# Substitutions in a minibinder against a CMP/dCMP-type deaminase domain

An arginine, long and positively charged, sits in a target loop between a helix and a strand. The starting design, a 77-residue minibinder, met it with both a strand and a helix of its own. The target is a CMP/dCMP-type deaminase domain-containing protein from the Patescibacteria group.

Target sequence: MQDYFDQASAYLQDSNCAKIKLGAVIVKNNVILSTACNLCAPNGNSYNDRHVHCLRMDVTSGTGYELCKGIHAEVIACLNIRPGRTIEELAQFANYKKPAKKDILSAFTAEEKTRLKNATMYLAGHYYSCDGCKRFLAILGIRDIRFKESRIR

Starting binder sequence: QEYYYYSFSIVDPNEVTARIRRRDGSTRTFRARLAPGEDPDDFLELFWAFDPENFEPSDLREPPFRGVQLLEFEDRQ

Predicted starting complex, target first:
Amino acid sequence: MQDYFDQASAYLQDSNCAKIKLGAVIVKNNVILSTACNLCAPNGNSYNDRHVHCLRMDVTSGTGYELCKGIHAEVIACLNIRPGRTIEELAQFANYKKPAKKDILSAFTAEEKTRLKNATMYLAGHYYSCDGCKRFLAILGIRDIRFKESRIR
Amino acid sequence: QEYYYYSFSIVDPNEVTARIRRRDGSTRTFRARLAPGEDPDDFLELFWAFDPENFEPSDLREPPFRGVQLLEFEDRQ
Repeated sequence: MQDYFDQASAYLQDSNCAKIKLGAVIVKNNVILSTACNLCAPNGNSYNDRHVHCLRMDVTSGTGYELCKGIHAEVIACLNIRPGRTIEELAQFANYKKPAKKDILSAFTAEEKTRLKNATMYLAGHYYSCDGCKRFLAILGIRDIRFKESRIR
Repeated sequence: QEYYYYSFSIVDPNEVTARIRRRDGSTRTFRARLAPGEDPDDFLELFWAFDPENFEPSDLREPPFRGVQLLEFEDRQ
């Protein structure tokens, strides 16, 4: 029945982040609308490169987000409501760029915003969402975020 | 066991509820009635900027939240 955290966990292995791997699914009316993992971009390298060393490795969770050049799973899951966006398009919304509300809203059609509004996000691999991600989700009307830390056997 | 969450609901055009379950299992519930004409989506954005995990009832008496009526606030361990 409803372990959308297991569904979200299936995407952890696709993440290239060295510090923490996250999987996300967006659900509405018991249908998965979109899925993602977090993606890191080493300085000057493609988002497809494995990020072996993270500048935030020794930083307390919830702090030092200005050091992270990656794109969070929450943001990518929203943007993936339309499949086929390029990594460059996704990177415009990385938290460190602090995208403006108007730019976030204009990234989606009215139909896409209607699909996302009042959906539930399931995030596997973490216990909170950062302020930038919460803001991104609030702007899109996603107001129910559920978290499960990693399923270590 | 269970999961942690941030949940914000709009009950009718003027009433909002936030529920948070933290990693330590504690929960926080906040319910409020917005000032007439206040858009709950605008309130949500302000509320996130105020960090709902550290929000206190006295914050409703200050700008930018002035005019919001607190209906319920609970912290449970």

All structures and effects here came from comparing computed models, and none was measured. Each mutant was built on, and compared with, the best design so far, called the working design. Substitutions always refer to the binder.

## 1. Tyr4Lys and Phe50Gln

Tyr4, in the binder's first strand, lay against target Tyr127, Phe147 and Glu149, hydrogen bonding to Glu149 and pairing backbones with Phe147. Phe50, in a loop, had no lasting contact.

This mutant was expected to enhance affinity and became the working design. Lys4 kept the pairing and both aromatic neighbours, trading Glu149 for a hydrogen bond to the Tyr127 backbone. Gln50 stayed free, while binder Asp42 gained a salt bridge to target Lys101 and binder Trp48 reached target Arg143 and Ile145. The gain may have been indirect, and neither substitution can be credited alone.

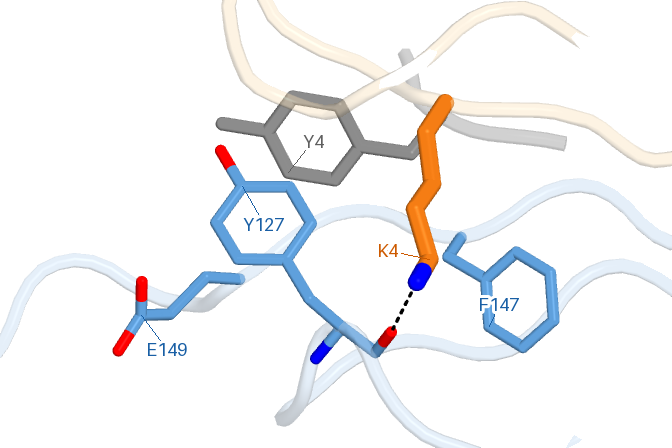
Tyr4Lys beside target Tyr127, Phe147 and Glu149, with the old side chain gray, the new one orange and target residues blue. The close-ups each come from a single predicted structure, whose polar contacts are dashed; the discussion ignores those that don't recur across predictions.

## 2. Lys4Arg and Tyr6Ile

Lys4 touched target Tyr127 and Phe147. Further along the strand, Tyr6 rested on target Lys134 and Phe147 and paired backbones with Ile145.

The pair was expected to reduce affinity and was dropped. Backbone hydrogen bonds survived, but Arg4 stopped packing against Tyr127 and Ile6 lost the tyrosine's side-chain contacts. Isoleucine was probably too short to replace the ring.

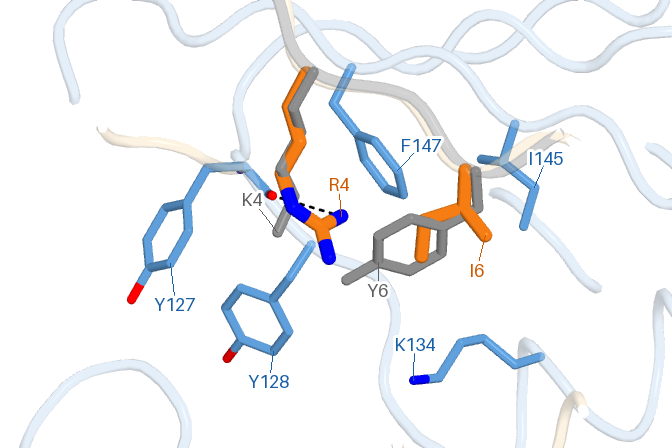
Lys4Arg and Tyr6Ile with target Tyr127, Tyr128, Lys134, Ile145 and Phe147.

## 3. Asp41Ser and Glu45Ile

Both acids sat on the binder's helix. Asp41 formed salt bridges with target Lys117 and Arg143; Glu45 formed one with Lys101 and also touched Ile139.

A large reduction in affinity was expected, so the working design stood. Ser41 found no partner, and Ile45 lay on target Ala138 and Ile139. Nonpolar contact apparently could not replace charge pairing on this basic surface.

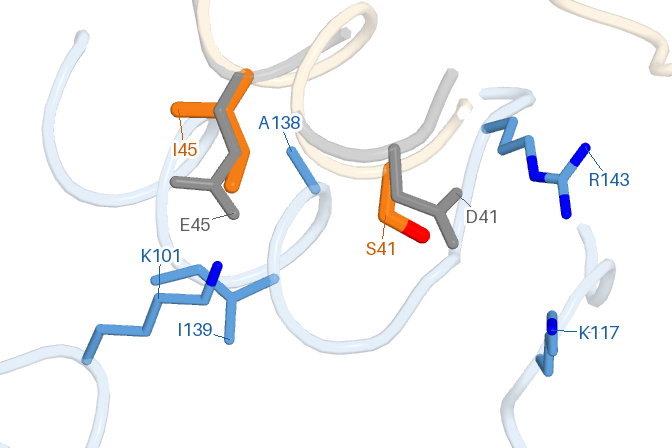
Asp41Ser and Glu45Ile with target Lys101, Lys117, Ala138, Ile139 and Arg143.

## 4. Tyr3Lys and Lys4Glu

Tyr3, just before the binder's strand, leaned on target Phe5 and Arg146, while Lys4 contacted target Tyr127 and Phe147.

Together these were expected to reduce affinity sharply and were rejected. The binder could not be placed reliably, so its contacts were unknown. Repulsion is plausible, since Lys3 could lie near target Arg146 and Glu4 near target Glu149.

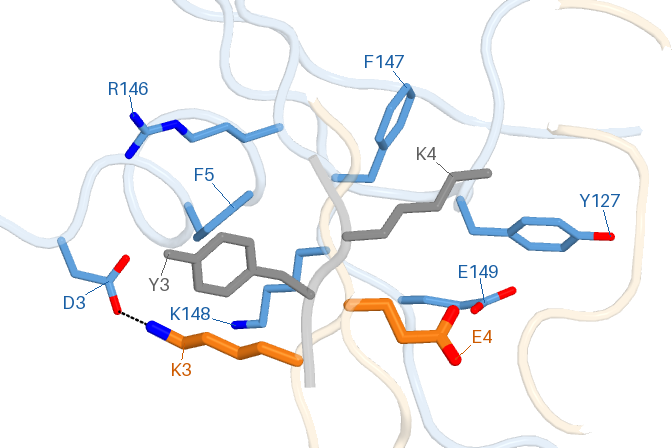
Tyr3Lys and Lys4Glu with target Phe5, Tyr127, Arg146, Phe147 and Glu149.

## 5. Lys4Tyr and Leu44Ala

Lys4, beside target Tyr127 and Phe147, reverted to tyrosine. Leu44, on the helix, had been in contact with target Ala138 and Arg143.

Affinity was expected to fall, and the mutant was set aside. Tyr4 recovered its original contacts, but Ala44 only grazed the leucine's partners. Binder Ile10 also left target Arg143, and the Asp42 salt bridge disappeared. A methyl group may have left this spot underfilled.

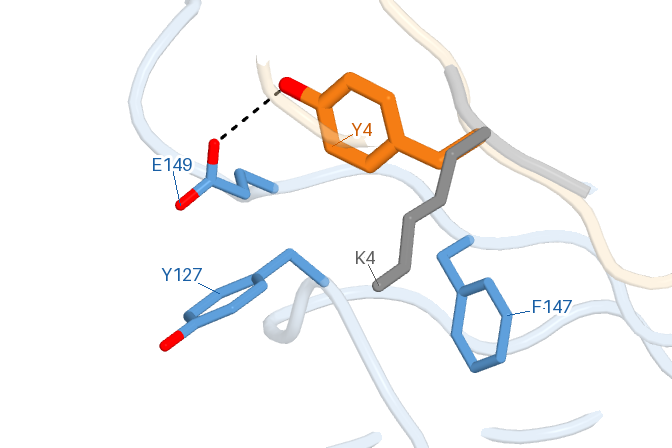
Lys4Tyr with target Tyr127, Phe147 and Glu149.

## 6. Lys4Tyr and Leu44Gln

The same reversion, beside target Tyr127 and Phe147, was combined with glutamine in place of the leucine on target Ala138 and Arg143.

Enhanced affinity was expected, and both substitutions entered the working design. Gln44 kept contact with Ala138 and hydrogen bonded to Arg143 and the backbone of target Ile142. Binder Glu45 added a salt bridge to target Arg135. This mutant differed from the previous one only at position 44, so glutamine was favored over alanine there, probably for its reach and polar tip. Its advantage over leucine was not isolated.

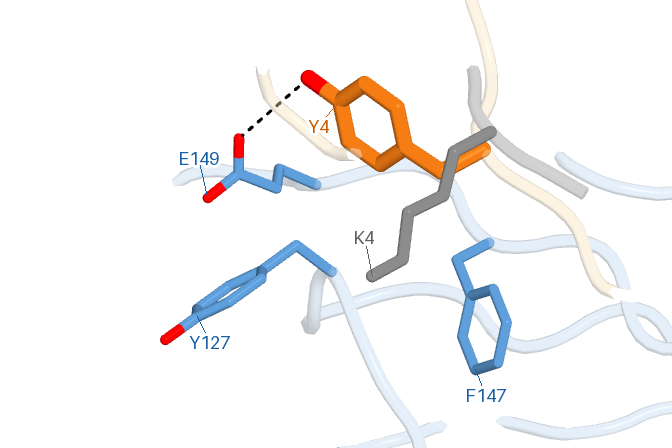
Lys4Tyr among target Tyr127, Phe147 and Glu149.

## 7. Ser7Arg and Pro52Leu

Ser7, in the strand, only brushed target Arg143 and Asp144. Pro52, in a loop after the helix, rested on target Lys134.

The combination was expected to enhance affinity and was carried forward. Arg7 lay along Asp144 and formed a salt bridge with it, despite the like charge of nearby target Arg146. Leu52 kept the Lys134 contact. Binder Tyr6 reached target Tyr128 and the Gln50 backbone bonded to Lys134, although Tyr4 lost its hydrogen bond to target Glu149. The new salt bridge is a likely contributor, but Leu52 may share the credit.

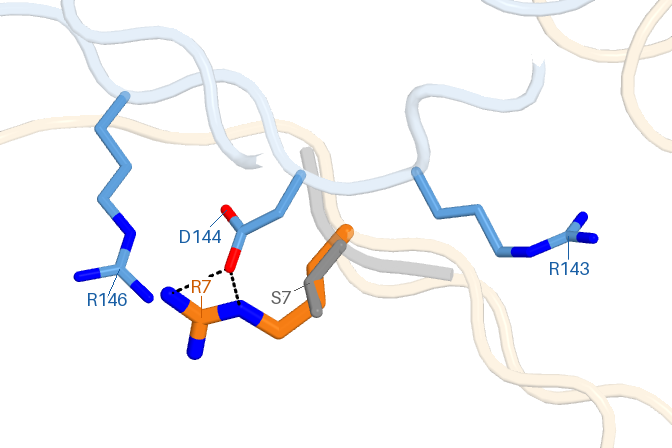
Ser7Arg with target Arg143, Asp144 and Arg146.

## 8. Tyr3Leu and Asp51Tyr

Tyr3 touched target Phe5 and Arg146, whereas Asp51, in a loop, only skimmed target Asp131.

These substitutions were expected to reduce affinity greatly and were not kept. Leu3 held Phe5 but lost Arg146, and Tyr51 made no lasting contact. The backbone hydrogen bonds from binder Trp48 and Gln50 to target Lys134 also vanished. An aromatic face may suit Arg146 better than leucine does, though Tyr51 could equally have disturbed its loop.

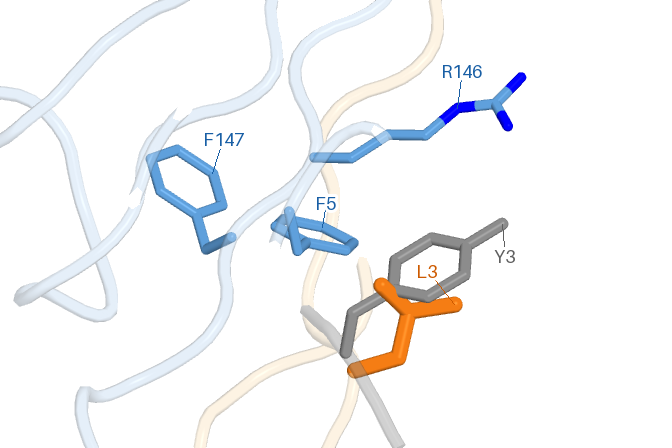
Tyr3Leu with target Phe5, Arg146 and Phe147.

## 9. Glu2Asp and Phe8Val

Glu2, near the binder's amino terminus, formed a salt bridge with target Lys148. Phe8, in the strand, paired backbones with target Arg143.

The expected result was a steep loss of affinity, and the working design was unchanged. No dependable arrangement of the complex emerged. Aspartate may have been too short for Lys148, or the Phe8 ring may have supported the binder's fold; the contacts do not settle this.

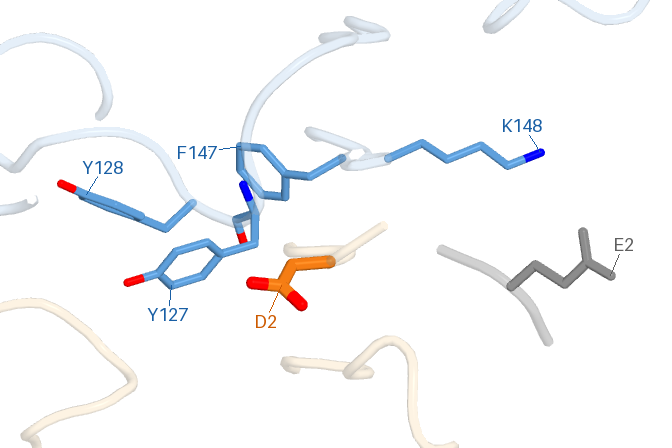
Glu2Asp, overlaid on the working design's pose, with target Tyr127, Tyr128, Phe147 and Lys148.

## 10. Phe8Tyr and Asp41Ser

Both residues engaged target Arg143, Phe8 through its backbone and Asp41 through a salt bridge.

Affinity was expected to drop a long way, and the pair was discarded. The binder's position was uncertain. Asp41Ser had also appeared in mutant 3, which casts suspicion on the missing charge, but the added hydroxyl at position 8 cannot be excused.

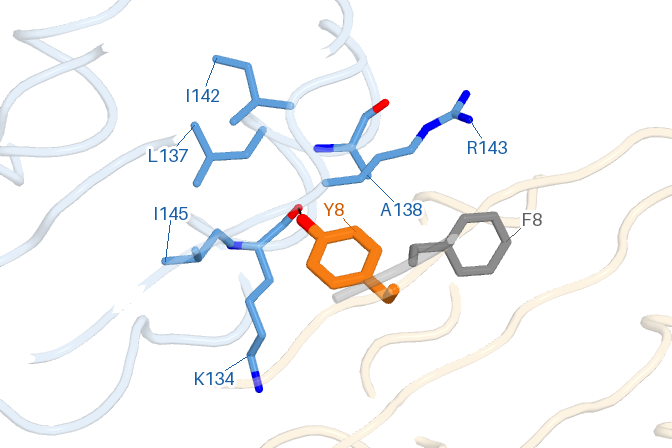
Phe8Tyr with target Lys134, Leu137, Ala138, Ile142, Arg143 and Ile145.

## 11. Tyr6Ile and Ile10Tyr

Tyr6 now touched target Tyr128, Lys134 and Phe147 and paired with Ile145. Ile10, in the same strand, lay against target Arg143.

Much reduced affinity was expected, and the mutant was abandoned without a trustworthy model of its binding. As in mutant 2, losing the Tyr6 ring may have cost packing, and the bulkier Tyr10 may have added crowding.

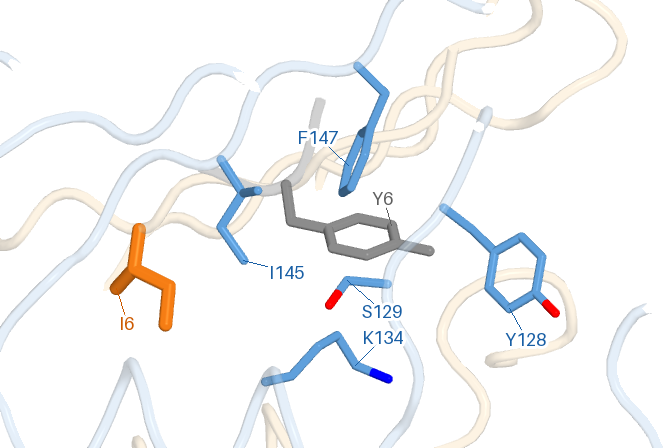
Tyr6Ile, overlaid on the working design's pose, with target Tyr128, Lys134, Ile145 and Phe147.

## 12. Ile10Glu and Trp48Ala

Ile10 touched target Arg143. Trp48, on the helix, nestled among target Lys134, Ala138, Ile142, Arg143 and Ile145, with a backbone hydrogen bond to Lys134.

The change was expected to reduce affinity severely and was rejected. The model found no convincing placement. Alanine would leave the indole's space largely empty, a plausible cause, although Glu10 may also have contributed.

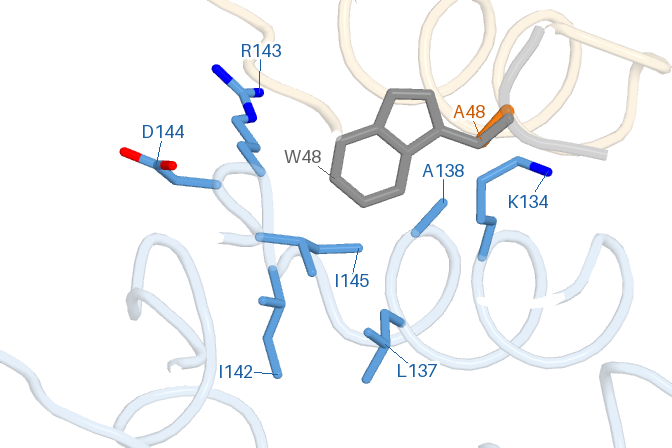
Trp48Ala with target Lys134, Ala138, Ile142, Arg143 and Ile145.

## 13. Tyr3Ile and Glu45Tyr

Tyr3 rested on target Phe5 and Arg146. Glu45 touched target Ile139 and formed salt bridges with Lys101 and Arg135.

A large fall in affinity was expected, leaving the working design in place. How this mutant would sit was unresolved. It removed both an aromatic contact and a paired charge, and either loss would fit the earlier mutants at these positions.

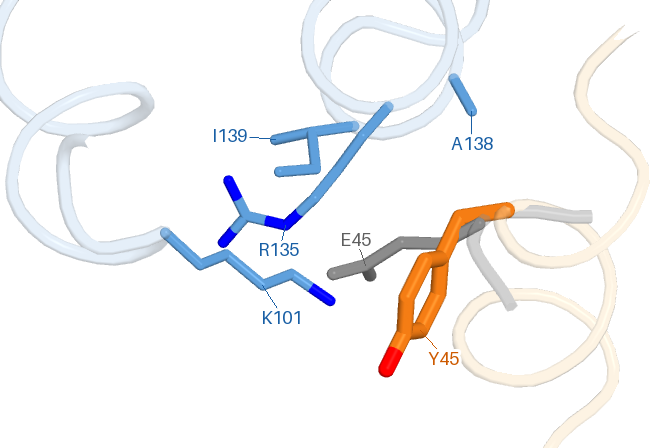
Glu45Tyr, overlaid on the working design's pose, with target Lys101, Arg135, Ala138 and Ile139.

## 14. Arg23Ile and Asp51His

Arg23, in a binder loop, lay on target Tyr127 and formed a salt bridge with Glu149. Asp51 was at the fringe of target Asp131.

This pair was expected to reduce affinity and was not retained. Ile23 kept Tyr127 but could not pair with Glu149, and His51 had no stable partner. Binder Trp48 also lost some contacts. The missing salt bridge may explain the result, though both mutants that replaced Asp51 fared poorly.

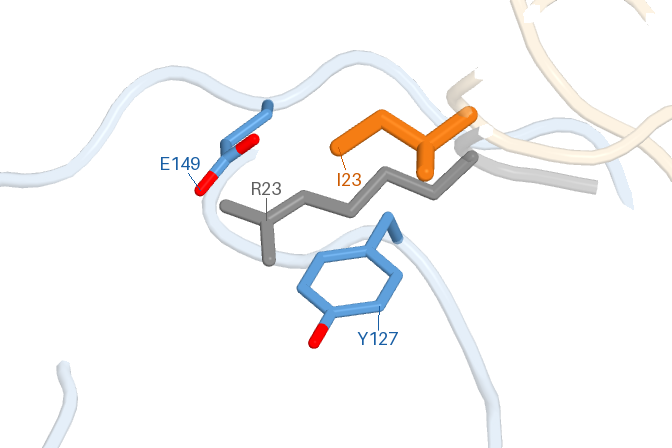
Arg23Ile with target Tyr127 and Glu149.

## 15. Glu2Leu and Asp41Glu

Glu2 formed a salt bridge with target Lys148, and Asp41 with target Arg143.

Lower affinity was expected, so the working design stayed. Glu41 kept Arg143 and also reached target Lys117, but Leu2 made no lasting contact. Binder Tyr4, Tyr6 and Ile10 each lost some packing. Losing the Lys148 pairing seems the likelier cost, unless the longer Glu41 shifted the fit.

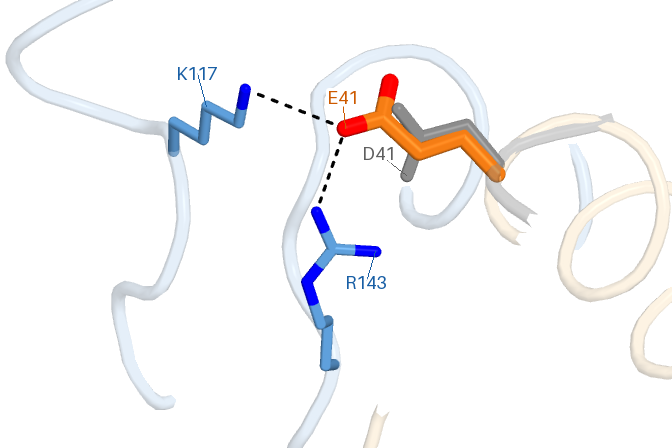
Asp41Glu with target Lys117 and Arg143.

## 16. Ile10Glu and Pro36Asp

Ile10 lay against target Arg143, while Pro36, in a loop, made no consistent contact.

Affinity was expected to be greatly reduced, and the mutant was dropped. Its placement was unreliable. Glutamate might seem a natural partner for arginine, but neither mutant carrying it here fared well. Position 10 may need a compact nonpolar side chain, or losing the proline may have loosened the binder.

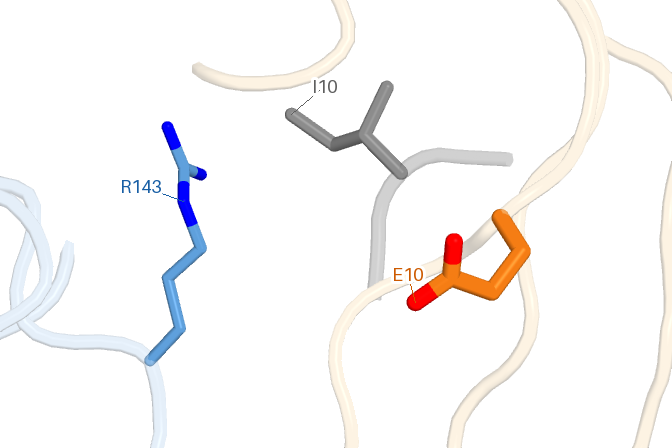
Ile10Glu, overlaid on the working design's pose, with target Arg143.

## 17. Arg7Glu and Arg23His

Arg7 formed a salt bridge with target Asp144, near Arg146. Arg23 formed one with target Glu149 and touched Tyr127.

The substitutions were expected to reduce affinity heavily and were rejected. No credible complex was modelled. Glu7 would probably repel Asp144, while histidine, shorter and usually neutral, would pair poorly with Glu149.

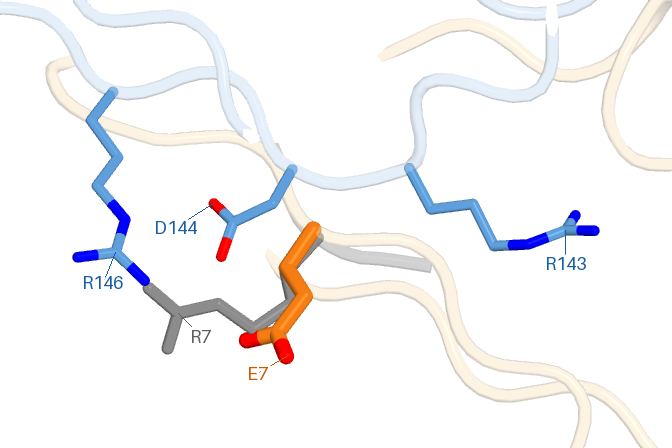
Arg7Glu, overlaid on the working design's pose, with target Arg143, Asp144 and Arg146.

## The final design and what the target wants

Mutant 7 was the best overall. It differed from the start by Ser7Arg, Leu44Gln, Phe50Gln and Pro52Leu, had a confidently modelled interface, and was expected to have greatly enhanced affinity.

Final binder sequence: QEYYYYRFSIVDPNEVTARIRRRDGSTRTFRARLAPGEDPDDFQELFWAQDLENFEPSDLREPPFRGVQLLEFEDRQ

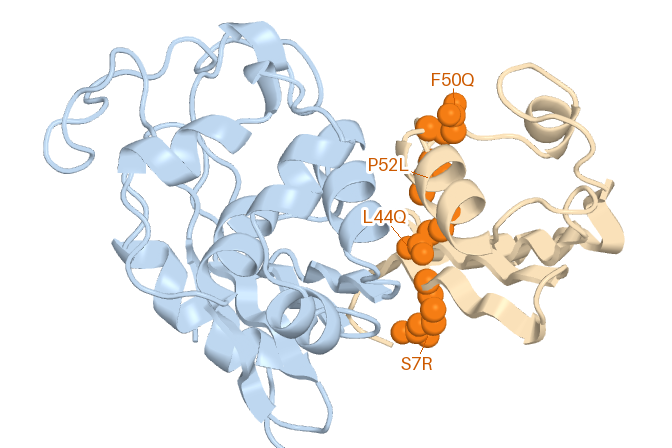
The final complex, with the target pale blue, the binder pale orange and side chains that differ from the start as orange spheres.

Every mutant carried paired substitutions, so preferences at single positions remain inferences. The predictions favored a binder strand whose positions 4, 6 and 8 paired backbones with target Phe147, Ile145 and Arg143. They favored tyrosine at 3 against target Phe5 and Arg146, tyrosine at 6 against Tyr128, Lys134 and Phe147, phenylalanine at 8 and isoleucine at 10. Position 4 accepted tyrosine or lysine.

On the binder's helix, the favored side chains were a large aromatic at 48, between target Lys134, Ala138 and Ile145, and glutamine at 44, hydrogen bonding to the loop that carries target Arg143. Charges were best matched locally: binder acids at 2, 41, 42 and 45 faced target Lys148, Arg143, Lys101 and Arg135, and binder arginines at 7 and 23 faced target Asp144 and Glu149. The predictions argued against shrinking the aromatic residues, trimming position 44 to alanine, replacing Ile10, or neutralizing or reversing those paired charges.